A phenylalanine on a helix, with acidic side chains all around it, marked the site on this target, a bacterial DUF2695 domain-containing protein. The binder was a nanobody, numbered here sequentially along its chain. Every structure and binding outcome that follows was computed, not measured.

The target: MPLSRELFFDLFDFLDVELEYQACQDDFLLTRTFLEEHNVDVETVRDFLEANGAYCDCEVLFNVAERFEE

The starting nanobody: DVQLVESGGGSVQAGGSLRLSCAASGKLSDIFAVGWFRQAPGKEREGVAAGVVSEDRFYYADSVKGRFTVSLDNAENTVYLQMNSLKPEDTALYYCAASTGRSRKLGVPSVYAYWGQGTQVTVSS

This is the structural model for those sequences.
Amino acid sequence: MPLSRELFFDLFDFLDVELEYQACQDDFLLTRTFLEEHNVDVETVRDFLEANGAYCDCEVLFNVAERFEE
Amino acid sequence: DVQLVESGGGSVQAGGSLRLSCAASGKLSDIFAVGWFRQAPGKEREGVAAGVVSEDRFYYADSVKGRFTVSLDNAENTVYLQMNSLKPEDTALYYCAASTGRSRKLGVPSVYAYWGQGTQVTVSS
Repeated sequence: MPLSRELFFDLFDFLDVELEYQACQDDFLLTRTFLEEHNVDVETVRDFLEANGAYCDCEVLFNVAERFEE
Repeated sequence: DVQLVESGGGSVQAGGSLRLSCAASGKLSDIFAVGWFRQAPGKEREGVAAGVVSEDRFYYADSVKGRFTVSLDNAENTVYLQMNSLKPEDTALYYCAASTGRSRKLGVPSVYAYWGQGTQVTVSS
């Protein structure tokens, strides 16, 4: 995994809040914003996100977050 | 309280189509989000499609993108799942779900407080 499980859960919580205030732009804008705050280049995570069916911020929440829930 | 009743399941050959319906007992405008989930025997329940009702946009599992489409009929308080190009791996019990919260983690079953009884979809090769 390109990030720790804890950091992935923090990402999902960040997106959950931010998408109340800004519509998804069909890209990784908010995901990139979060990762840059944590000194992570989105390109190191992109292949993992796309392999799990996410091509935008909303799809990270729909398709990737599900993989981490028990 | 919201009650959800699914219908439209059945048996179909691979490549076929089915349309599932989910009738809600209240107004869809009082619901934040709707989702479709499915569970095959021996597997965990998984998200198929979901969206925030007011936003007229839906998200899909990668395995169903381009084949499945969600639509809403606010006049009939009904959510639909149009399933095209069905494959044997789509065989499952399909559930409609609704949330009155505000979480956008819509692929996570625990986000949804209201669930239908499920309708069986069987796709034969």

That phenylalanine was the target's Phe62. The binder's CDR2 lay against it, while CDR3 reached the acidic helix bearing Asp13, Asp16 and Glu20. Each step edited the working design, the best so far, and was compared with it.

## Step 1: A50F

The binder's Ala50, in CDR2, rested against the target's Phe62. The predicted consequence of A50F for complex formation was a large loss. No reliable pose emerged, probably because there was no room for a ring. The edit was dropped.

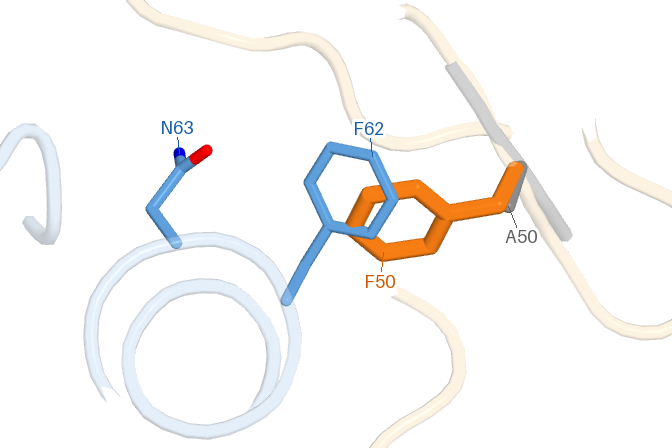
A50F overlaid on the earlier pose near Phe62 and Asn63, with the old side chain gray, the new one orange and target residues blue. The close-ups each come from a single predicted structure, whose polar contacts are dashed; the text counts only contacts that most of the models share.

## Step 2: S103A and V108I

In CDR3, Ser103 hydrogen-bonded to the target's Asp16, and Val108 lay against its Ala65 and Glu69. Applied together, S103A and V108I were predicted to be highly detrimental to binding. The complex could not be modelled with confidence, and this step alone could not apportion blame. Both were discarded.

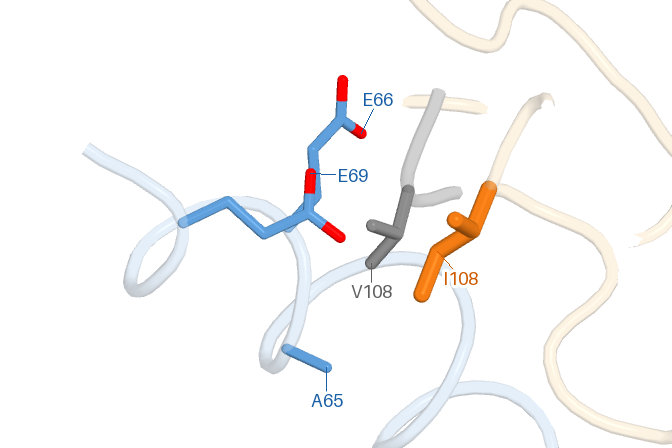
V108I beside the target's Ala65, Glu66 and Glu69.

## Step 3: K105R

Lys105 in CDR3 leaned on the target's Phe12 and Asp16 and formed a salt bridge with Asp13. Following K105R, the nanobody was predicted to bind about as strongly as before. Arginine kept Phe12 and bridged to both aspartates, though the binder's Gly47 lost a backbone hydrogen bond to Glu66. Either positive side chain seemed to suit this patch, and lysine stayed.

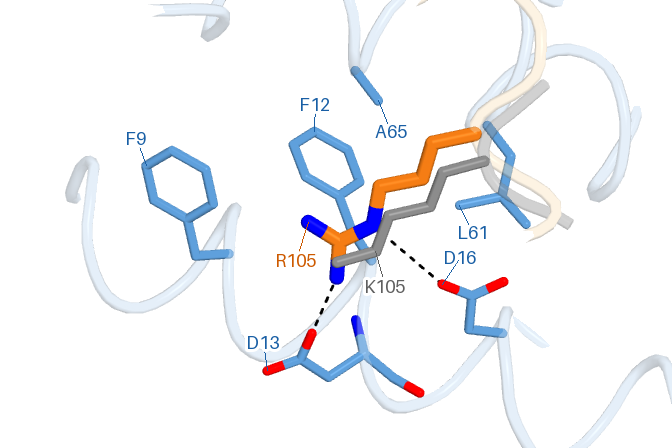
K105R among the target's Phe12, Asp13 and Asp16.

## Step 4: L106V

Leu106 in CDR3 only grazed the target's Leu61 and Phe62. For complex formation, L106V meant a predicted loss. Valine grazed the same residues, so the contacts offered no explanation, and leucine was retained.

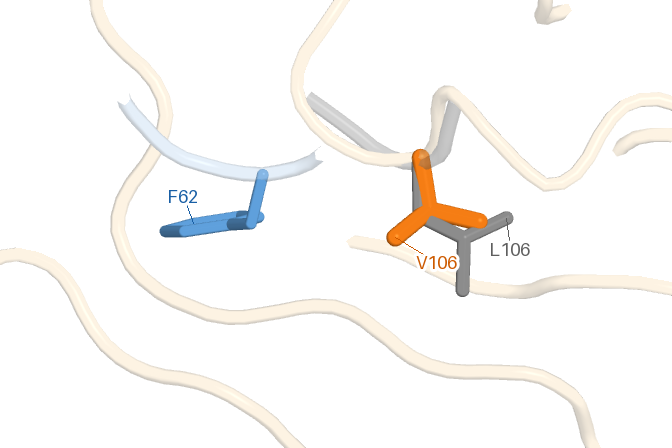
L106V next to the target's Phe62.

## Step 5: Y59N

Tyr59 in CDR2 sat against the target's Cys58 and Phe62. In this binder, Y59N was predicted to be roughly neutral for binding. Asparagine reached the same partners, suggesting that the ring was dispensable. The working design kept tyrosine.

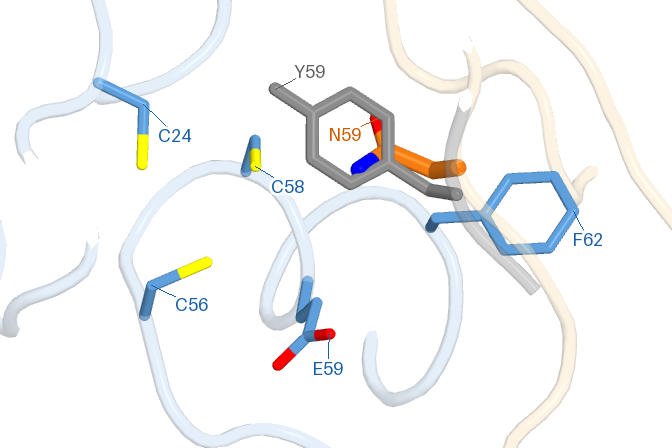
Y59N near the target's Cys58, Glu59 and Phe62.

## Step 6: R57H

Arg57 in CDR2 made a salt bridge with Asp26, in a target loop. After R57H, the nanobody was expected to bind more weakly. Histidine held no lasting contact, presumably being too short and too rarely charged to pair with the aspartate. Arginine remained.

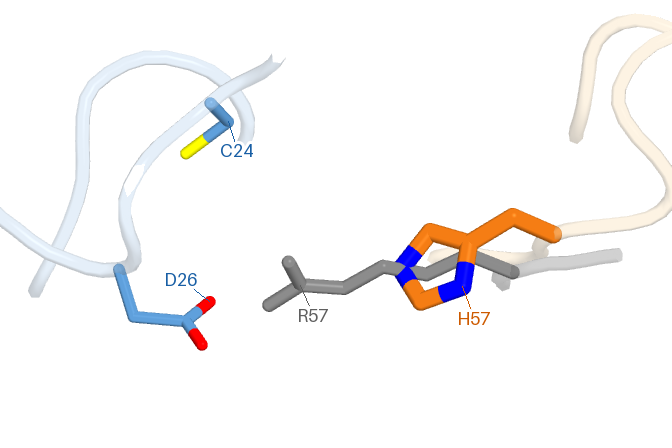
R57H facing the target's Cys24 and Asp26.

## Step 7: R102T and V108L

In CDR3, Arg102 formed a salt bridge with the target's Glu20, while Val108 touched its Ala65 and Glu69. The computed consequence of R102T with V108L was a gain in binding. Threonine merely brushed Asp16, and leucine brushed Ala65 and Glu66. These thinner contacts did not explain the gain, and neither edit could be credited alone. Both entered the working design.

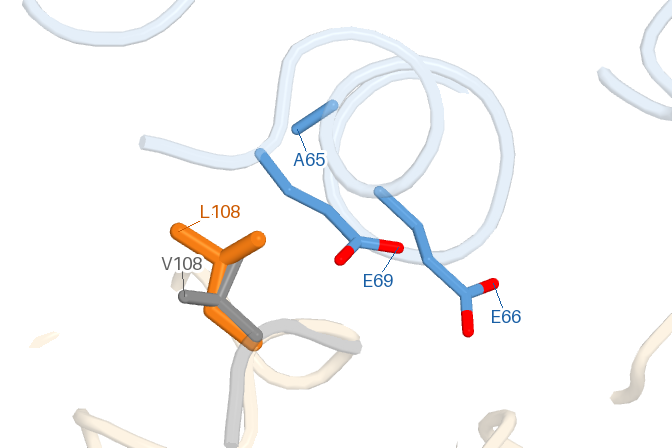
V108L alongside the target's Ala65, Glu66 and Glu69.

## Step 8: Y59V

The binder's Tyr59 now touched the target's Cys56, Cys58 and Phe62. Applied here, Y59V was predicted to be beneficial for binding. Valine nestled against Cys58, Glu59 and Phe62. The binder's Leu106 settled onto Phe62 and its Leu108 onto Glu69, although its Lys65 lost a hydrogen bond to the backbone of Gly53. A compact, nonpolar side chain may have let the surfaces seat better. The edit was carried forward.

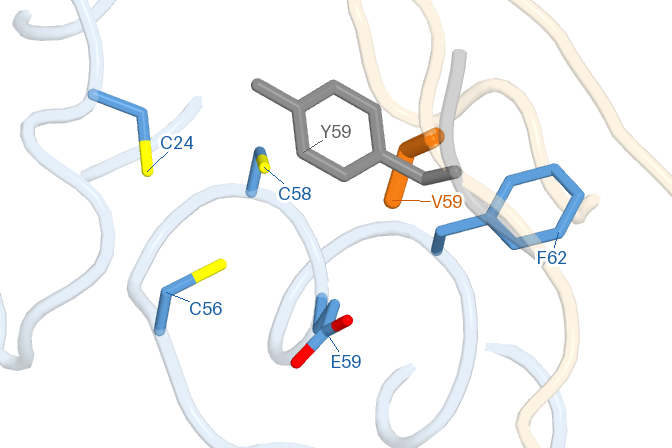
Y59V amid the target's Cys56, Cys58, Glu59 and Phe62.

## Step 9: S103A

By now, Ser103 in CDR3 made only glancing contact with the target's Asp16. Following S103A, predicted binding was far weaker. Alanine made the same glancing contact, and the binder's Arg104 came to rest on Asp16, none of which accounted for the loss. The hydroxyl may have helped shape the loop, and its removal could have sufficed to explain step 2. Serine stayed.

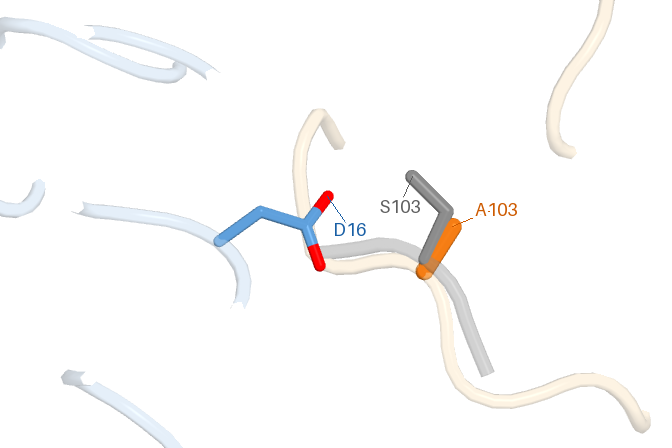
S103A beside the target's Asp16.

## Step 10: L108R

Leu108 in CDR3 lay against the target's Glu69. For complex formation, L108R brought a predicted gain. Arginine hydrogen-bonded to the backbone of Ala65 and Phe68, and lay along Glu70 in a salt bridge. The end of a helix exposes carbonyl oxygens, and these, with the nearby acid, probably suited a long, positive hydrogen-bond donor. The edit joined the working design.

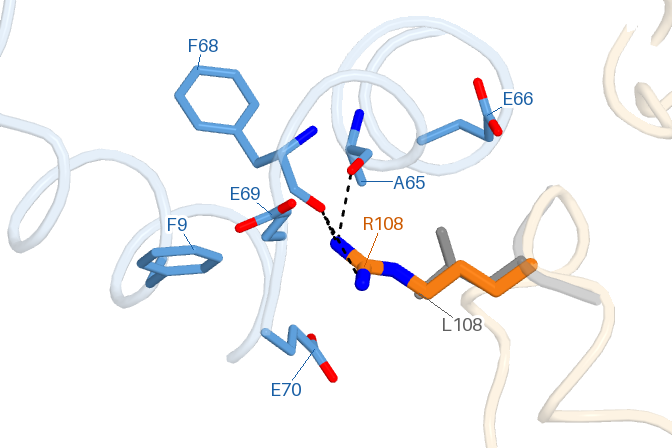
L108R near the target's Ala65, Phe68, Glu69 and Glu70.

## Step 11: V59N and G107H

Val59 in CDR2 touched the target's Cys58, Glu59 and Phe62, while Gly107 in CDR3 skimmed Phe62 and Glu66. Together, V59N and G107H were predicted to be very detrimental to binding. Asparagine gave up Glu59. Histidine pressed against Phe62, Ala65, Glu66 and Glu69, hydrogen-bonding to Glu69 and the Leu61 backbone. The binder's Arg108 picked up Glu69 but lost its hydrogen bonds to the target's backbone. Histidine may have displaced it, though the edits' effects could not be separated. Neither was kept.

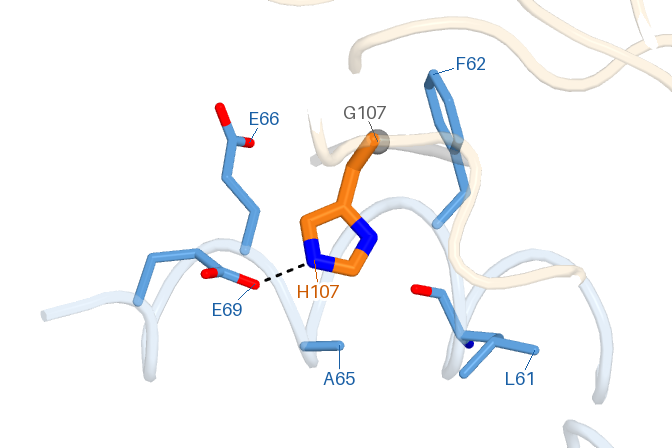
G107H with the target's Leu61, Phe62, Ala65, Glu66 and Glu69.

## Step 12: D56N

The binder's Asp56, in CDR2, had no persistent contact with the target. After D56N, binding was expected to be about as strong as before. Asparagine also found no partner, which probably explained the indifference, although Arg108 lost its hydrogen bond to the target's Phe68. Aspartate was left in place.

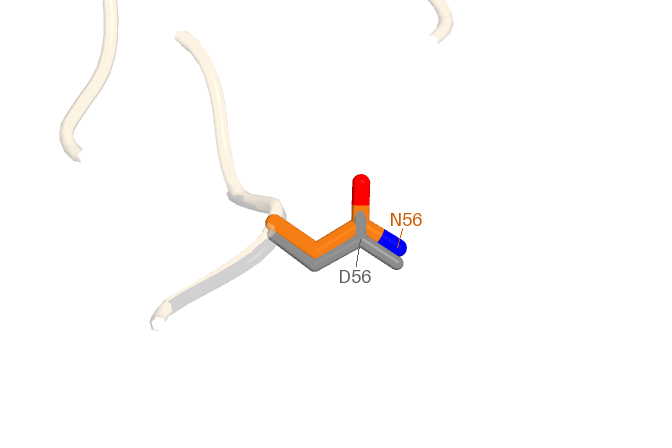
D56N, with no target residue close enough to be drawn.

## Step 13: V59W

The binder's Val59 still sat against the target's Cys58, Glu59 and Phe62. The predicted consequence of V59W was a large loss in binding. Tryptophan kept Cys58 and Phe62 but not Glu59. The binder's Ser103 regained its hydrogen bond to Asp16, while Arg57 left Cys24 and Arg104 left Glu20. A site that had accommodated tyrosine was perhaps too tight for this larger ring system. Valine remained.

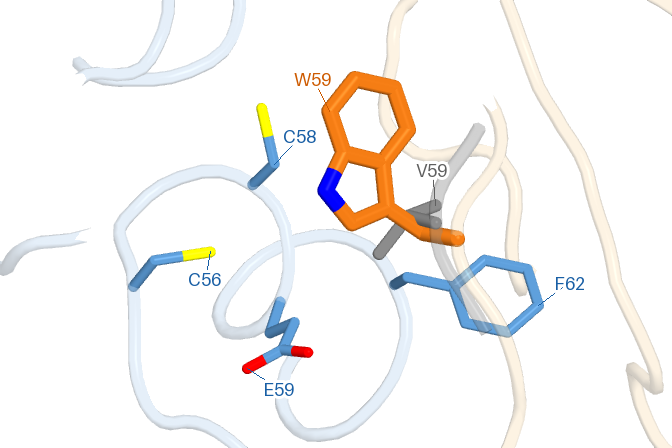
V59W by the target's Cys56, Cys58, Glu59 and Phe62.

## Step 14: K105D

The binder's Lys105 rested on the target's Phe12 and Asp16, now forming salt bridges with Asp13 and Glu70. Applied to this binder, K105D was predicted to be severely detrimental to binding. Aspartate touched only Leu61. The binder's Arg108 gained a salt bridge with Glu69 but lost its backbone partners, and the framework's Glu46 came near the like-charged Glu66. A negative charge among acids was probably repelled, so the positive lysine fitted better. The edit was dropped.

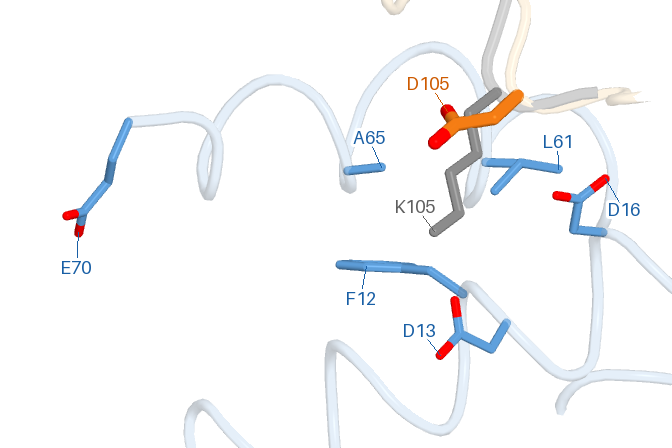
K105D among the target's Phe12, Asp13, Asp16, Leu61 and Glu70.

## Step 15: A50W and R57T

In CDR2, Ala50 touched the target's Phe62, while Arg57 lay on Cys24 and paired with Asp26. Following A50W and R57T, the nanobody was predicted to bind far more weakly. No dependable pose was found. Crowding at position 50 and a missing charge at 57 were both plausible causes, given steps 1 and 6. Both edits were discarded.

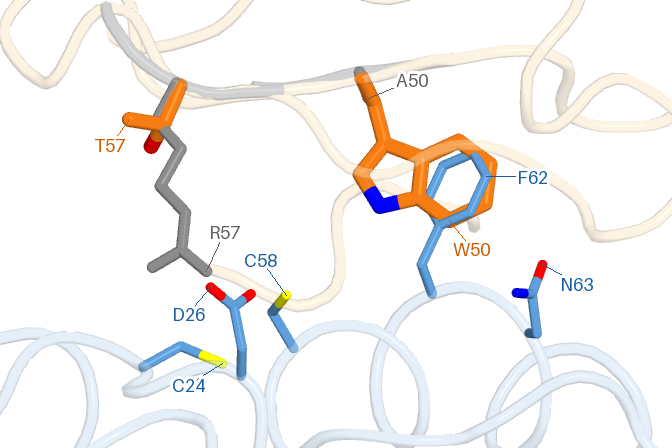
A50W and R57T overlaid on the earlier pose, near the target's Cys24, Asp26, Cys58 and Phe62.

## Step 16: V52I

Val52 in CDR2 had no regular partner on the target. For complex formation, V52I made essentially no predicted difference. Isoleucine likewise stayed clear, so its extra carbon apparently had nothing to engage. Valine was retained.

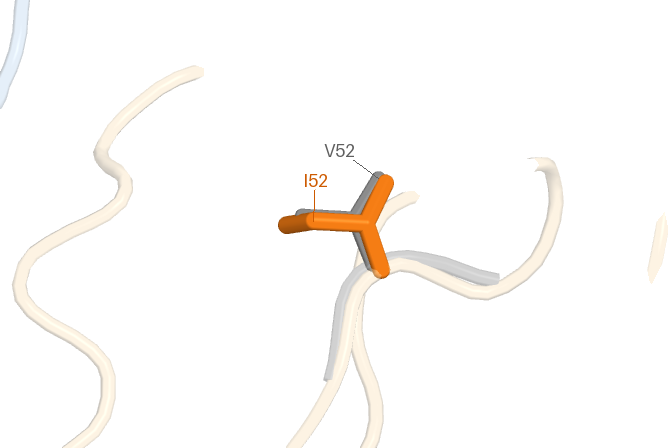
V52I, with no target residue near enough to be shown.

## What the target wanted

The best design came from step 10 and differed from the start by Y59V, R102T and V108R. Its interface was modelled with confidence, and it was predicted to bind far better than the starting nanobody.

Its sequence: DVQLVESGGGSVQAGGSLRLSCAASGKLSDIFAVGWFRQAPGKEREGVAAGVVSEDRFVYADSVKGRFTVSLDNAENTVYLQMNSLKPEDTALYYCAASTGTSRKLGRPSVYAYWGQGTQVTVSS

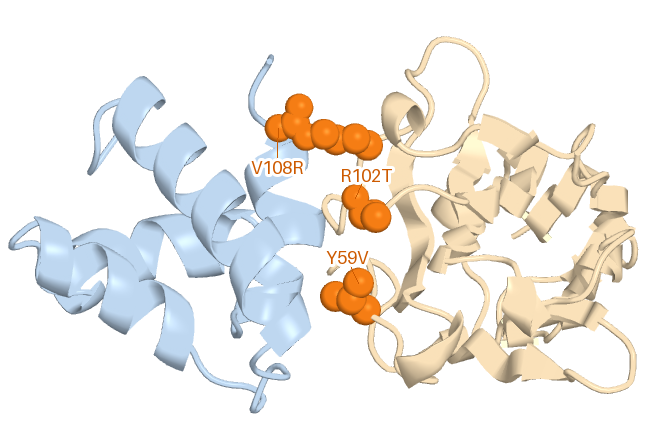
The final complex, with the target pale blue, the binder pale orange and side chains differing from the start as orange spheres.

The predictions favored a snug, nonpolar center around the target's Phe62: a small alanine at binder position 50, a compact valine at 59 and leucine at 106. Around it they favored long, positive side chains, with Arg57 reaching Asp26, lysine or arginine at 105 facing Asp13 and Asp16, and Arg108 engaging Glu70 and the backbone of Ala65 and Phe68. The binder's Tyr60, Asp62, Lys65 and Arg104 also contributed contacts, but were never varied.

Not every salt bridge was needed, since Arg102's was lost in an improving step, while Ser103 mattered despite scant contact. The predictions argued against bulky rings at 50, tryptophan at 59, histidine at 57, valine at 106, alanine at 103 and, on this acidic surface, a negative charge at 105.